The target is a DUF2867 domain-containing protein from Betaproteobacteria, and the sequence shown may be just one domain of it. Its binding site spans the face of an N-terminal helix, several neighboring strands and the polar segments around them.

Target sequence: MLVERTVFLSCSPQKCFAEVQTPRLLLHIARPLVRFAPIEPKVLPERWEQKEYLVSVRIFGLLPMGRQWVNISGRDRSNEFGRFYVELRDNGRGTLMSKRDHLITIQASGQGCSYSDRVEVRAGLLTPLVWAFAWFFYRHRQRRWEHLVANGFAYGQP

Starting design, a 76-residue minibinder: DKEIEDKFKKLIKKNPKFFSLVSPKQKKLLFESFKEYQITSGIFEKNKDDELAKLLLFFGETDEFKELKKIYKKAQ

Folding the sequences together gives this model.
Amino acid sequence: MLVERTVFLSCSPQKCFAEVQTPRLLLHIARPLVRFAPIEPKVLPERWEQKEYLVSVRIFGLLPMGRQWVNISGRDRSNEFGRFYVELRDNGRGTLMSKRDHLITIQASGQGCSYSDRVEVRAGLLTPLVWAFAWFFYRHRQRRWEHLVANGFAYGQP
Amino acid sequence: DKEIEDKFKKLIKKNPKFFSLVSPKQKKLLFESFKEYQITSGIFEKNKDDELAKLLLFFGETDEFKELKKIYKKAQ
């Protein structure tokens, strides 16, 4: 099942792309709804690399929802579109989901950028429930993105 | 820093006509932008695309880079 949502961010597309490549950004925009903690490696890097990362997942910081693999790669499609256009793909799996294919698209738009989340989830018989949670979660993430951009990327604030 | 400078020197050697047409100020801008690109582009799948063209598109929204794109087309 598919979740897709696009938001305008009033920052440069280059800044958006740099920030989205950090575990710090992920942890910030996921809270308080979802908390990730590193399992392997035990310390997340400052910037994602093209390798697999294992994290534990907790809803509201309390309800454990198992483990999830994070597998990140990027693609520069600017030549195809004649403007800044990049993709960041997290094609992971986990305890509850046999597939979580997350495509982030960032493109130049007006005085800022267009940020899009496209997520395909599969969890067998649980797919509709996982889809419903993902629908809320990715909307939550984008609201947190908007707030973060508006406060000048002040990660120390709720 | 030294590795990034060496890569930039290689970019200049690969594009001699383009770099003959840019000012020292434009060359400095290109170097600072090239540094930023090297830091963030590591996640990209490797390909054989023209690295200078990619750099110019990556920063293409500014007036300074729109001017550099015109120089790039002229150098082709």

All structures and outcomes here come from computation, and none has been measured in an experiment.

The binder meets the target with the end of helix 3, the following loop and helix 4. Each trial edits the running best, which at first is the starting design.

Trial 1. The binder's loop residue Phe44 lies against target Phe17, Gly74, Arg75, Asp76 and Val86, while Phe58 in helix 4 meets target Gln14, Phe17 and Phe84. What does F44H/F58L do?

Result: The variant comes out far behind in the prediction and is dropped. It cannot be placed reliably on the target. Both edits probably weaken the hydrophobic cover over target Phe17, though their effects cannot be separated.

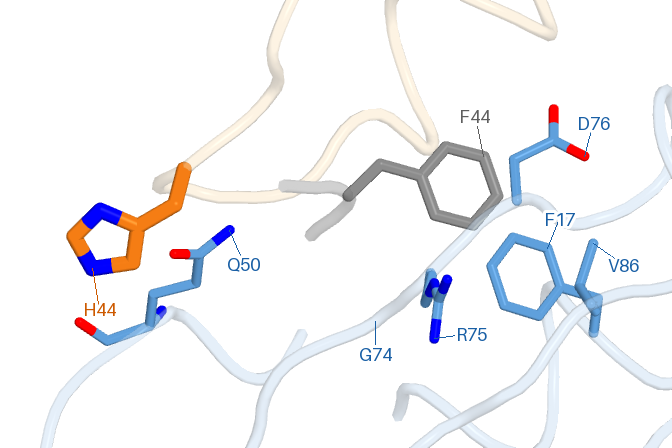
F44H laid onto the earlier pose near target Phe17, Asp76 and Val86, with the old side chain gray, the new one orange and target residues blue. Each close-up shows one of several predicted models, with close polar atoms joined by dashes; a bond that most other predictions lack is treated as absent in the text.

Trial 2. In the binder's helix 4, Ala53 makes no lasting contact and Lys54 rests against target Asp76. How does A53L/K54R fare?

Result: Predicted affinity rises sharply, and this becomes the running best. Leu53 packs against target Asn79, and the backbone of Arg54 hydrogen bonds to the same residue. Elsewhere, binder Phe58 gains target Val86 while binder Ile43 loses target Phe17. A closer fit around Asn79 may explain the gain, which belongs to the pair.

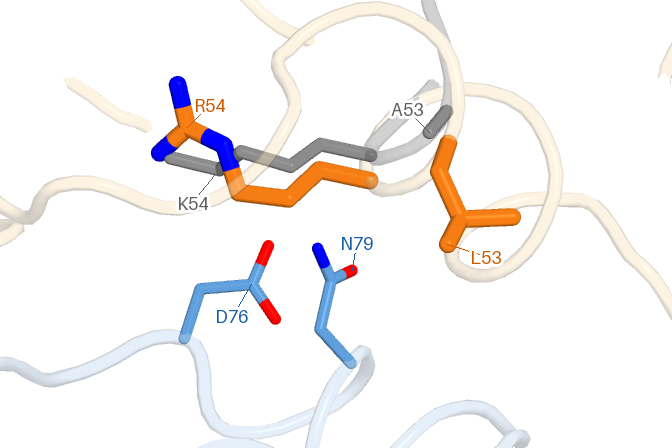
A53L/K54R beside target Asp76 and Asn79.

Trial 3. Asp6, in the binder's helix 1, has no regular contact with the target. What follows from reversing its charge with D6K?

Result: The edit is predicted to be tolerated, with essentially no change, and is not kept. Lys6 finds no partner either, so the position is probably too remote to matter.

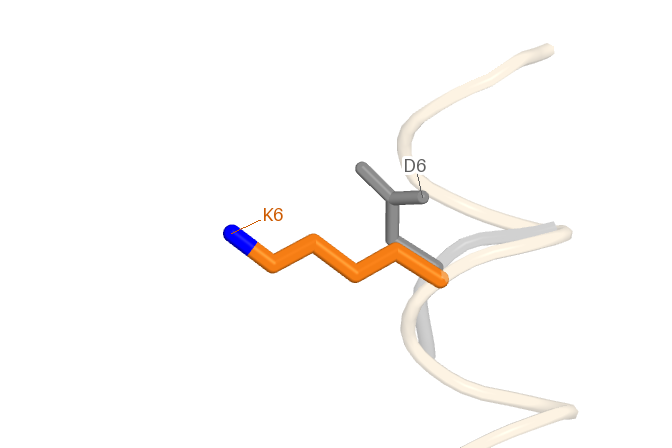
D6K, with no target residue near enough to draw.

Trial 4. Binder Phe44 sits among target Phe17, Val86 and the stretch from Gly74 to Asp76. What is the effect of F44R?

Result: The calculation strongly disfavors it and yields no dependable pose, so Phe44 stays. Although arginine could in principle pair with target Asp76, the likely cost is putting a charge where a nonpolar ring covered hydrophobic side chains, close to the target's own Arg75.

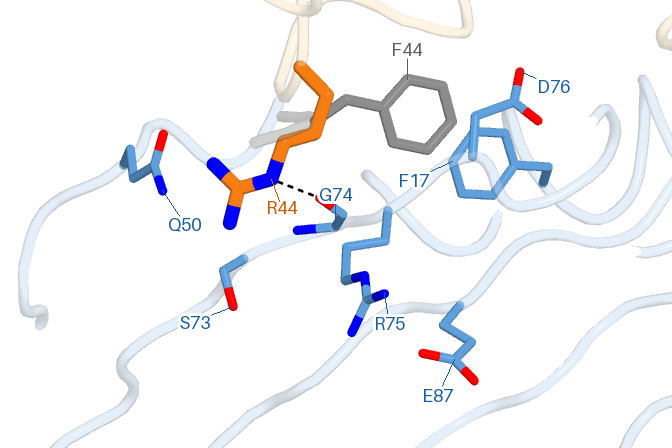
F44R among target Phe17, Arg75, Asp76 and Glu87.

Trial 5. Glu61, just past the binder's helix 4, hydrogen bonds to target Gln14 and touches target Ala108. What happens with E61Q?

Result: Predicted affinity holds about level, and the running best is unchanged. Gln61 keeps both contacts and adds one with target Pro13. An amide can hydrogen bond much as the acid does, which suggests that the charge is dispensable.

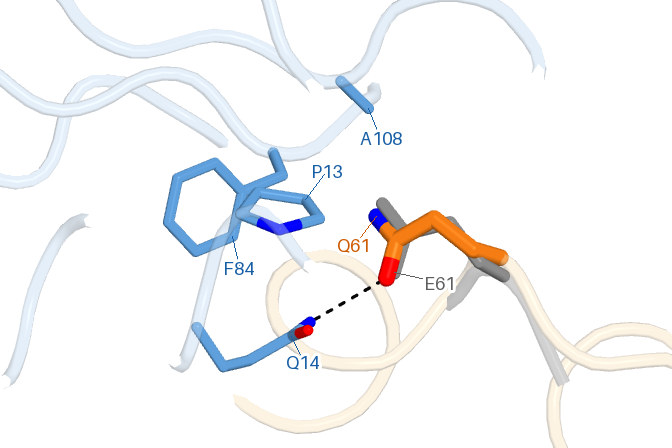
E61Q with target Pro13, Gln14, Phe84 and Ala108.

Trial 6. The binder's loop residue Glu45 pairs its backbone with that of target Gly74 and leans on target Arg75. Phe59 in helix 4 covers target Gln14. Where does E45N/F59S land?

Result: It lands far behind in the prediction and is discarded. With no trustworthy pose, the new contacts are unknown. Removing an acid near target Arg75, removing the ring over Gln14, or both could be responsible.

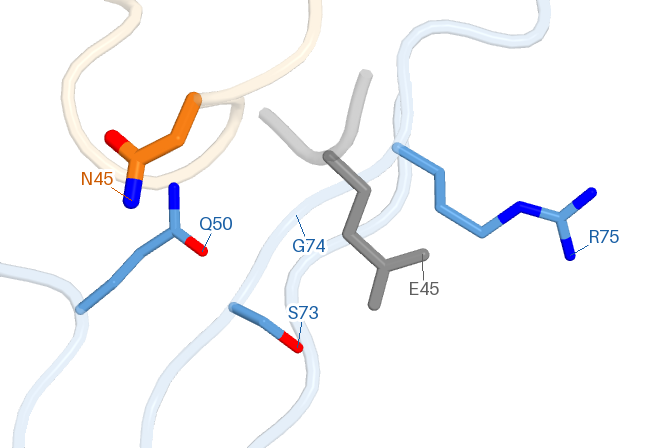
E45N laid onto the earlier pose beside target Ser73, Gly74 and Arg75.

Trial 7. Binder Leu53 packs against target Asn79 from helix 4. How does L53D compare?

Result: The edit is predicted to be very damaging, and Leu53 remains. Asp53 only grazes Asn79, binder Asp49 and Arg54 lose their contacts with it, and binder Phe58 leaves target Val86. Since neither alanine nor aspartate makes a firm contact here, a larger nonpolar side chain seems to suit the position, even opposite a polar partner.

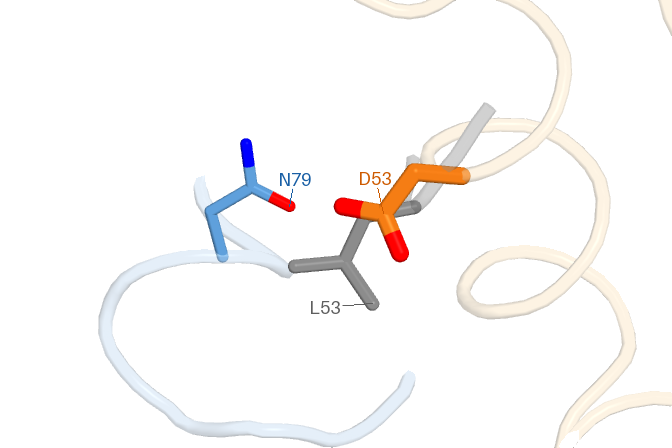
L53D next to target Asn79.

Trial 8. Asp49, in the binder's loop, also lies against target Asn79. What does D49L bring?

Result: Predicted affinity falls steeply, and the edit is set aside. No convincing complex emerges. Aspartate can accept a hydrogen bond from Asn79, as it does in the starting design, and may help shape the loop. Leucine's side chain has no such polar group.

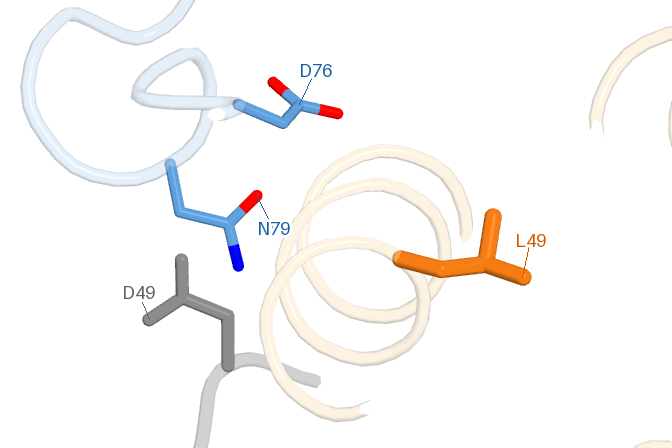
D49L laid onto the earlier pose near target Asp76 and Asn79.

Trial 9. Binder Phe44 and Phe58 both touch target Phe17 and Val86, with Phe58 also reaching target Gln14 and Phe84. What comes of F44V/F58Y?

Result: The pair is heavily disfavored by the calculation and is not carried forward. Both new residues keep most of the old packing, but neither reaches Val86. Binder Thr40, Gly42 and Ile43 each lose a contact too. Valine may underfill the hydrophobic patch, and tyrosine's hydroxyl may fit it poorly.

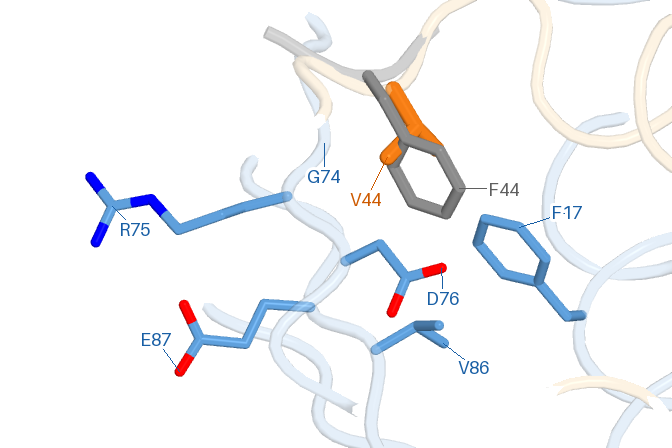
F44V with target Phe17, Gly74, Arg75, Asp76 and Val86.

Trial 10. Thr40, in the binder's helix 3, touches target Phe17 and hydrogen bonds through its backbone to target Gln21. How does T40L fare?

Result: It comes out ahead in the prediction and becomes the running best. Leu40 keeps both interactions and also reaches target Ala18. The longer, fully nonpolar side chain probably covers this hydrophobic face of the target helix more completely.

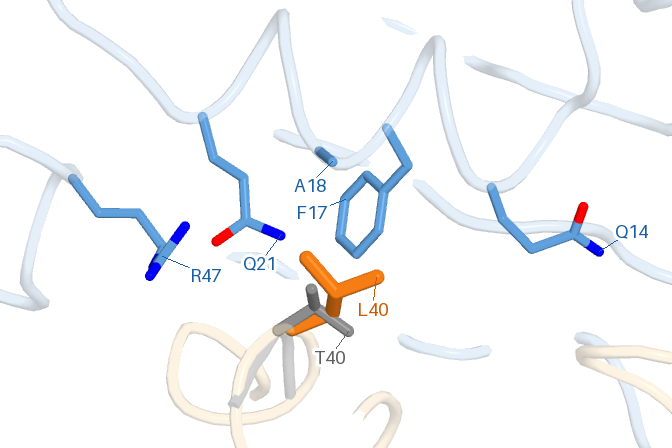
T40L against target Phe17, Ala18 and Gln21.

Trial 11. Binder Leu40 now covers target Phe17 and Ala18, while Asp50 in the binder's loop just brushes target Asn79. What is the effect of L40Y/D50H?

Result: Predicted affinity falls, so the running best stands. Tyr40 retains leucine's contacts, and binder His50 and Arg54 settle against Asn79. However, binder Asp49 loses Asn79, and binder Glu45 loses its hydrogen bond and packing with target Ser73. The bulkier residues may displace the loop, though neither can be singled out.

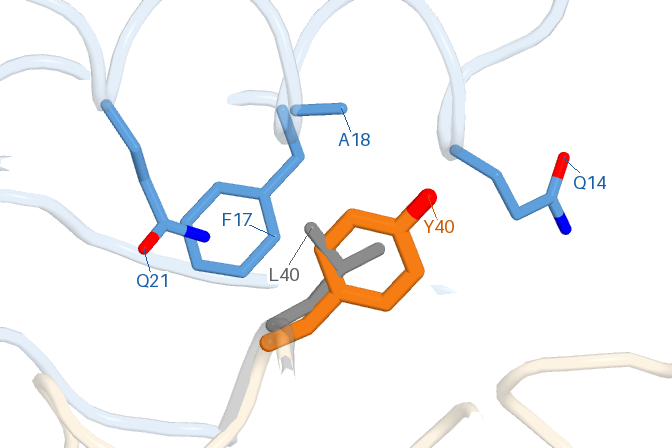
L40Y with target Gln14, Phe17, Ala18 and Gln21.

Trial 12. The binder's loop residue Ile43 nestles among target Gln21, Glu49, Gln50, Ile72, Ser73 and Leu88, with backbone hydrogen bonds to target Gln50 and Gly74. What happens with I43L?

Result: The calculation strongly disfavors the edit, and Ile43 is retained. The variant has no well-defined placement. Leucine matches isoleucine in size and hydrophobicity but branches one carbon farther out, so the pocket or the loop conformation appears sensitive to shape.

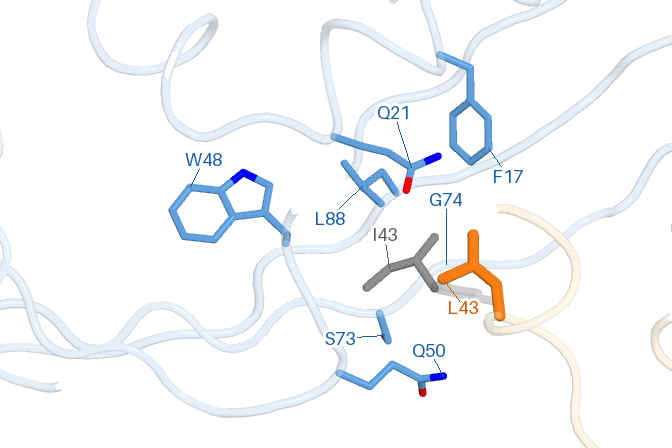
I43L laid onto the earlier pose among target Gln21, Trp48, Gln50 and Leu88.

Trial 13. In the running best, binder Arg54 forms a salt bridge with target Asp76, and binder Phe59 lies over target Gln14. How do these helix 4 positions respond to R54H/F59L?

Result: The combination is predicted to be severely damaging and is dropped. His54 touches and hydrogen bonds to target Asp76 and Asn79, but the salt bridge is gone and Leu59 scarcely reaches Gln14. Binder Tyr37 also loses a hydrogen bond to Asp76, and binder Asp49 leaves Asn79. The new bonds apparently cannot offset these losses.

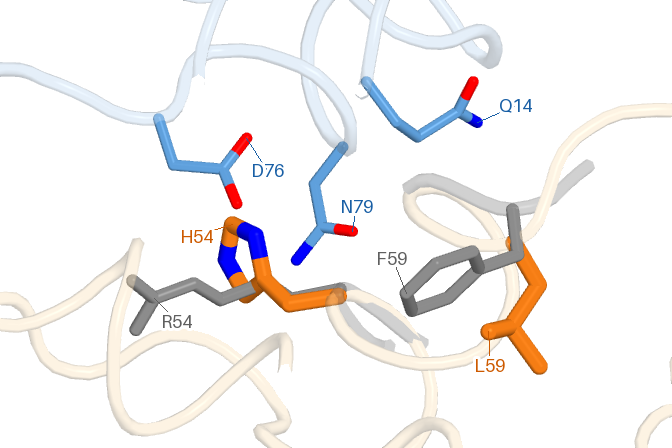
R54H/F59L with target Gln14, Asp76 and Asn79.

Trial 14. Binder Ile43 occupies the pocket by target Ile72 and Leu88, and binder Phe59 rests on target Gln14. Where does I43W/F59Q land?

Result: The variant comes out far behind in the prediction, and neither edit is kept. Trp43 still contacts the pocket but lacks the backbone hydrogen bonds to target Gln50 and Gly74, while Gln59 hardly meets Gln14. Binder Phe44 and Glu45 lose hydrogen bonds as well. The large indole may push the loop out of register, though the edit at 59 could share the blame.

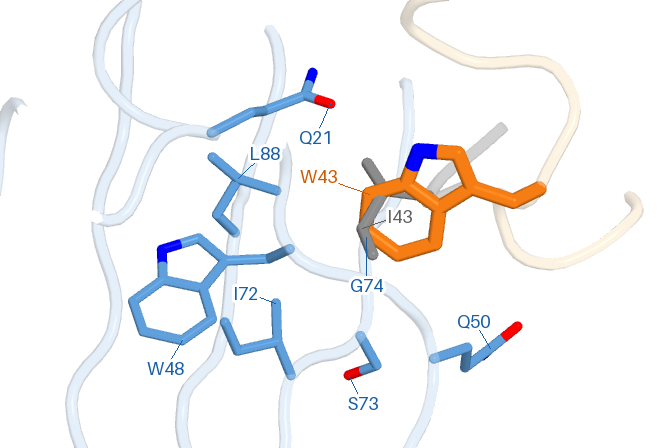
I43W among target Gln50, Ile72, Gly74 and Leu88.

Trial 15. Binder Ile43 has target Glu49, Gln50, Ile72 and Ser73 among its neighbors, whereas binder Asp50 only skims target Asn79. What does I43M/D50Y do?

Result: It is disfavored by the calculation, leaving the running best as it is. Met43 preserves the backbone hydrogen bonds and reaches target Trp48, but gives up packing with target Glu49, Gln50 and Ser73. Tyr50 meets Asn79 as binder Asp49 loses it, and binder Glu45 parts from Ser73. Flexible methionine may adapt to the pocket without reproducing isoleucine's fit, but its effect is not isolated.

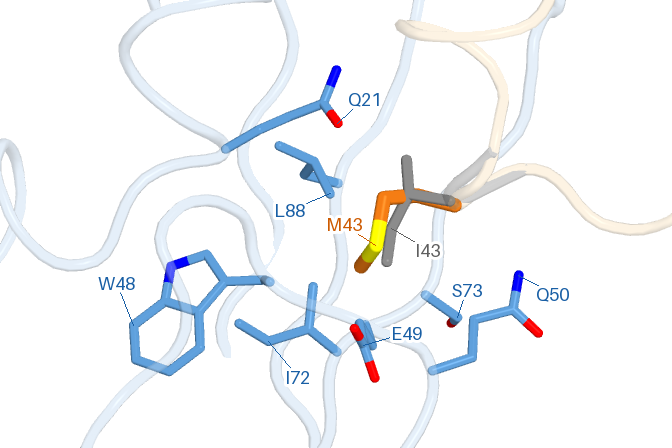
I43M among target Gln21, Trp48, Ile72 and Leu88.

Trial 16. Ile39, in the binder's helix 3, makes only glancing contact with target Arg47. What follows from I39R?

Result: The edit is predicted to be tolerated, with no real change, and is not adopted. Arg39 puts a positive charge near Arg47. Perhaps solvent screens the repulsion at this edge of the interface.

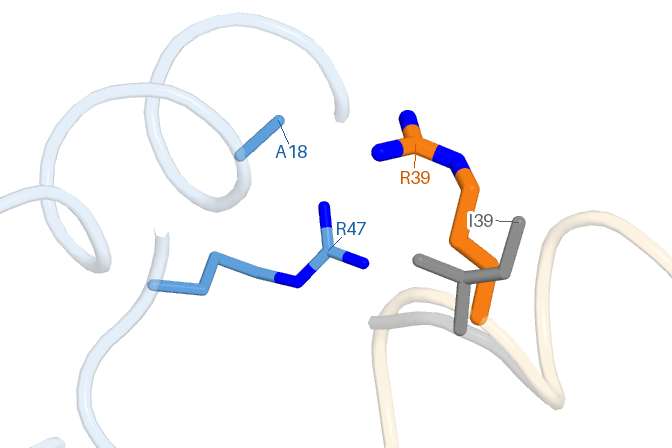
I39R near target Ala18 and Arg47.

Trial 17. In the binder's helix 4, Phe58 contacts target Gln14, Phe17 and Phe84, and Phe59 adds to the cover over Gln14. How does F58L/F59L compare?

Result: Predicted affinity falls a long way, and both phenylalanines stay. Leu58 keeps its backbone hydrogen bond to Gln14 but packs only against Phe84, and Leu59 is almost out of contact. Hydrophobicity alone seems insufficient, with the reach of a ring probably needed at one or both positions.

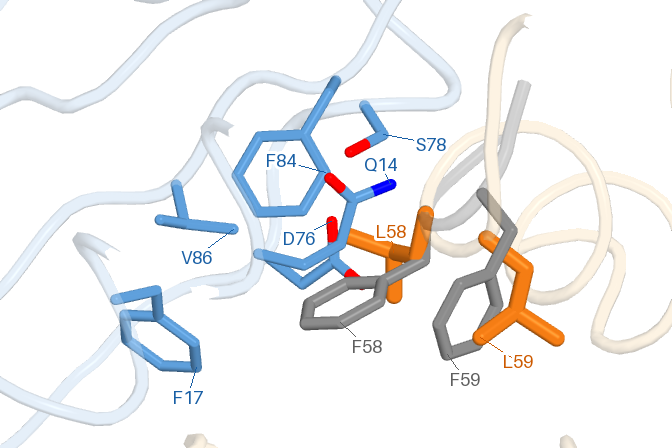
F58L/F59L with target Gln14, Phe17 and Phe84.

Trial 18. Leu57, in the binder's helix 4, lies along target Ser78, Asn79, Gly82 and Arg83. What is the effect of L57N?

Result: The edit is predicted to be advantageous and joins the running best. Asn57 stays against Ser78, Gly82 and Arg83, hydrogen bonds to Asn79, and pairs its backbone with that of target Phe84. Binder Tyr37 and Asn47 gain contacts with target Asp76, and binder Asp49 hydrogen bonds to Asn79, although binder Phe58 loses target Phe17. A small amide probably suits this polar stretch better than leucine does.

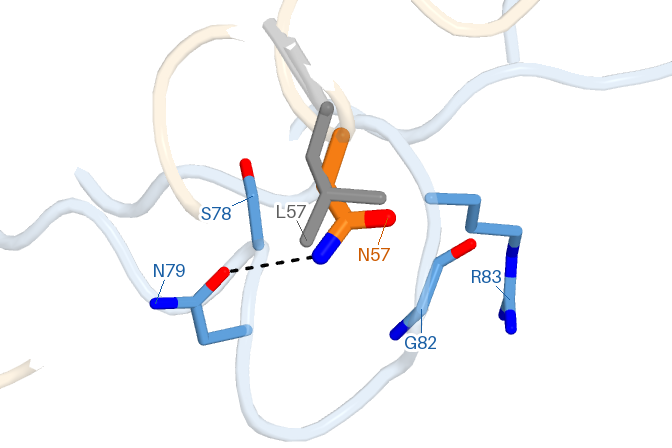
L57N beside target Ser78, Asn79, Gly82 and Arg83.

Trial 19. With Asn57 in place, binder Ile39 still only grazes target Arg47. What does I39R do in this setting?

Result: It comes out about even in the prediction, and Ile39 stays. Arg39 again sits near the like charge of Arg47. Binder Phe58 regains target Phe17, while binder Asn47 and Asp49 lose their hydrogen bonds to the target. These shifts may offset one another.

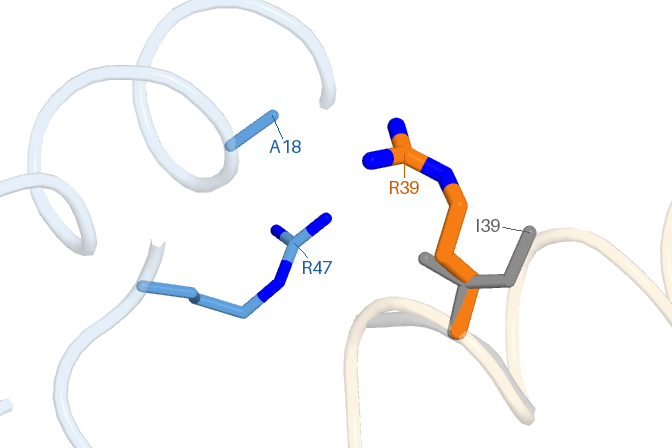
I39R with target Ala18 and Arg47.

The best design overall carries T40L/A53L/K54R/L57N. It comes out far ahead of the start in the prediction, and its interface is modelled with confidence.

Final sequence: DKEIEDKFKKLIKKNPKFFSLVSPKQKKLLFESFKEYQILSGIFEKNKDDELLRLLNFFGETDEFKELKKIYKKAQ

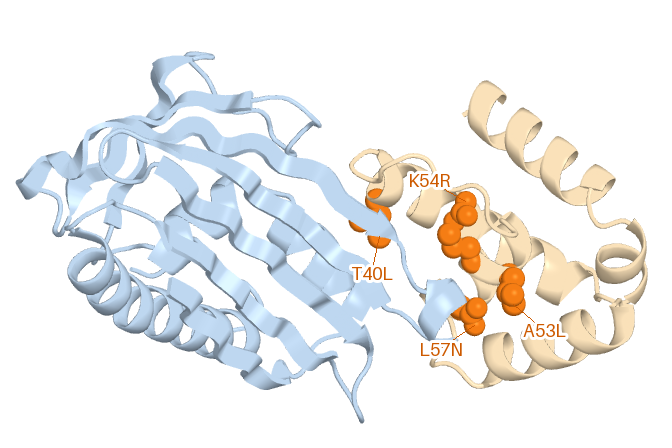
The whole final complex, with the target pale blue, the binder pale orange and the side chains that differ from the start as orange spheres.

The predictions favor a binder with a closely fitted hydrophobic center. Binder Ile43 fills the pocket by target Ile72 and Leu88, and binder Phe44 covers target Phe17 and Val86, while their loop's backbone hydrogen bonds to target Gln50 and Gly74. Leucine at binder position 40 extends the cover to target Ala18. Phenylalanines at 58 and 59, around target Gln14, also seem worth keeping, although they are only ever changed alongside another edit.

Around target Asp76 and Asn79, the predictions favor a mix of packing and polar pairing from the binder: aspartate at 49, leucine at 53 and asparagine at 57. Arginine at 54 supplies a modelled salt bridge, though its own contribution is never isolated. Binder positions 6, 39 and 61 accept the edits tried with little predicted effect.

What the calculation disfavors is reshaping the side chain at 43, even to leucine, putting arginine at 44 or aspartate at 53, and making 49 a leucine. Paired edits that shrink the aromatic residues or put a ring at 50 also come out behind. An added contact is a poor guide when the loop gives up its existing hydrogen bonds and packing at the same time.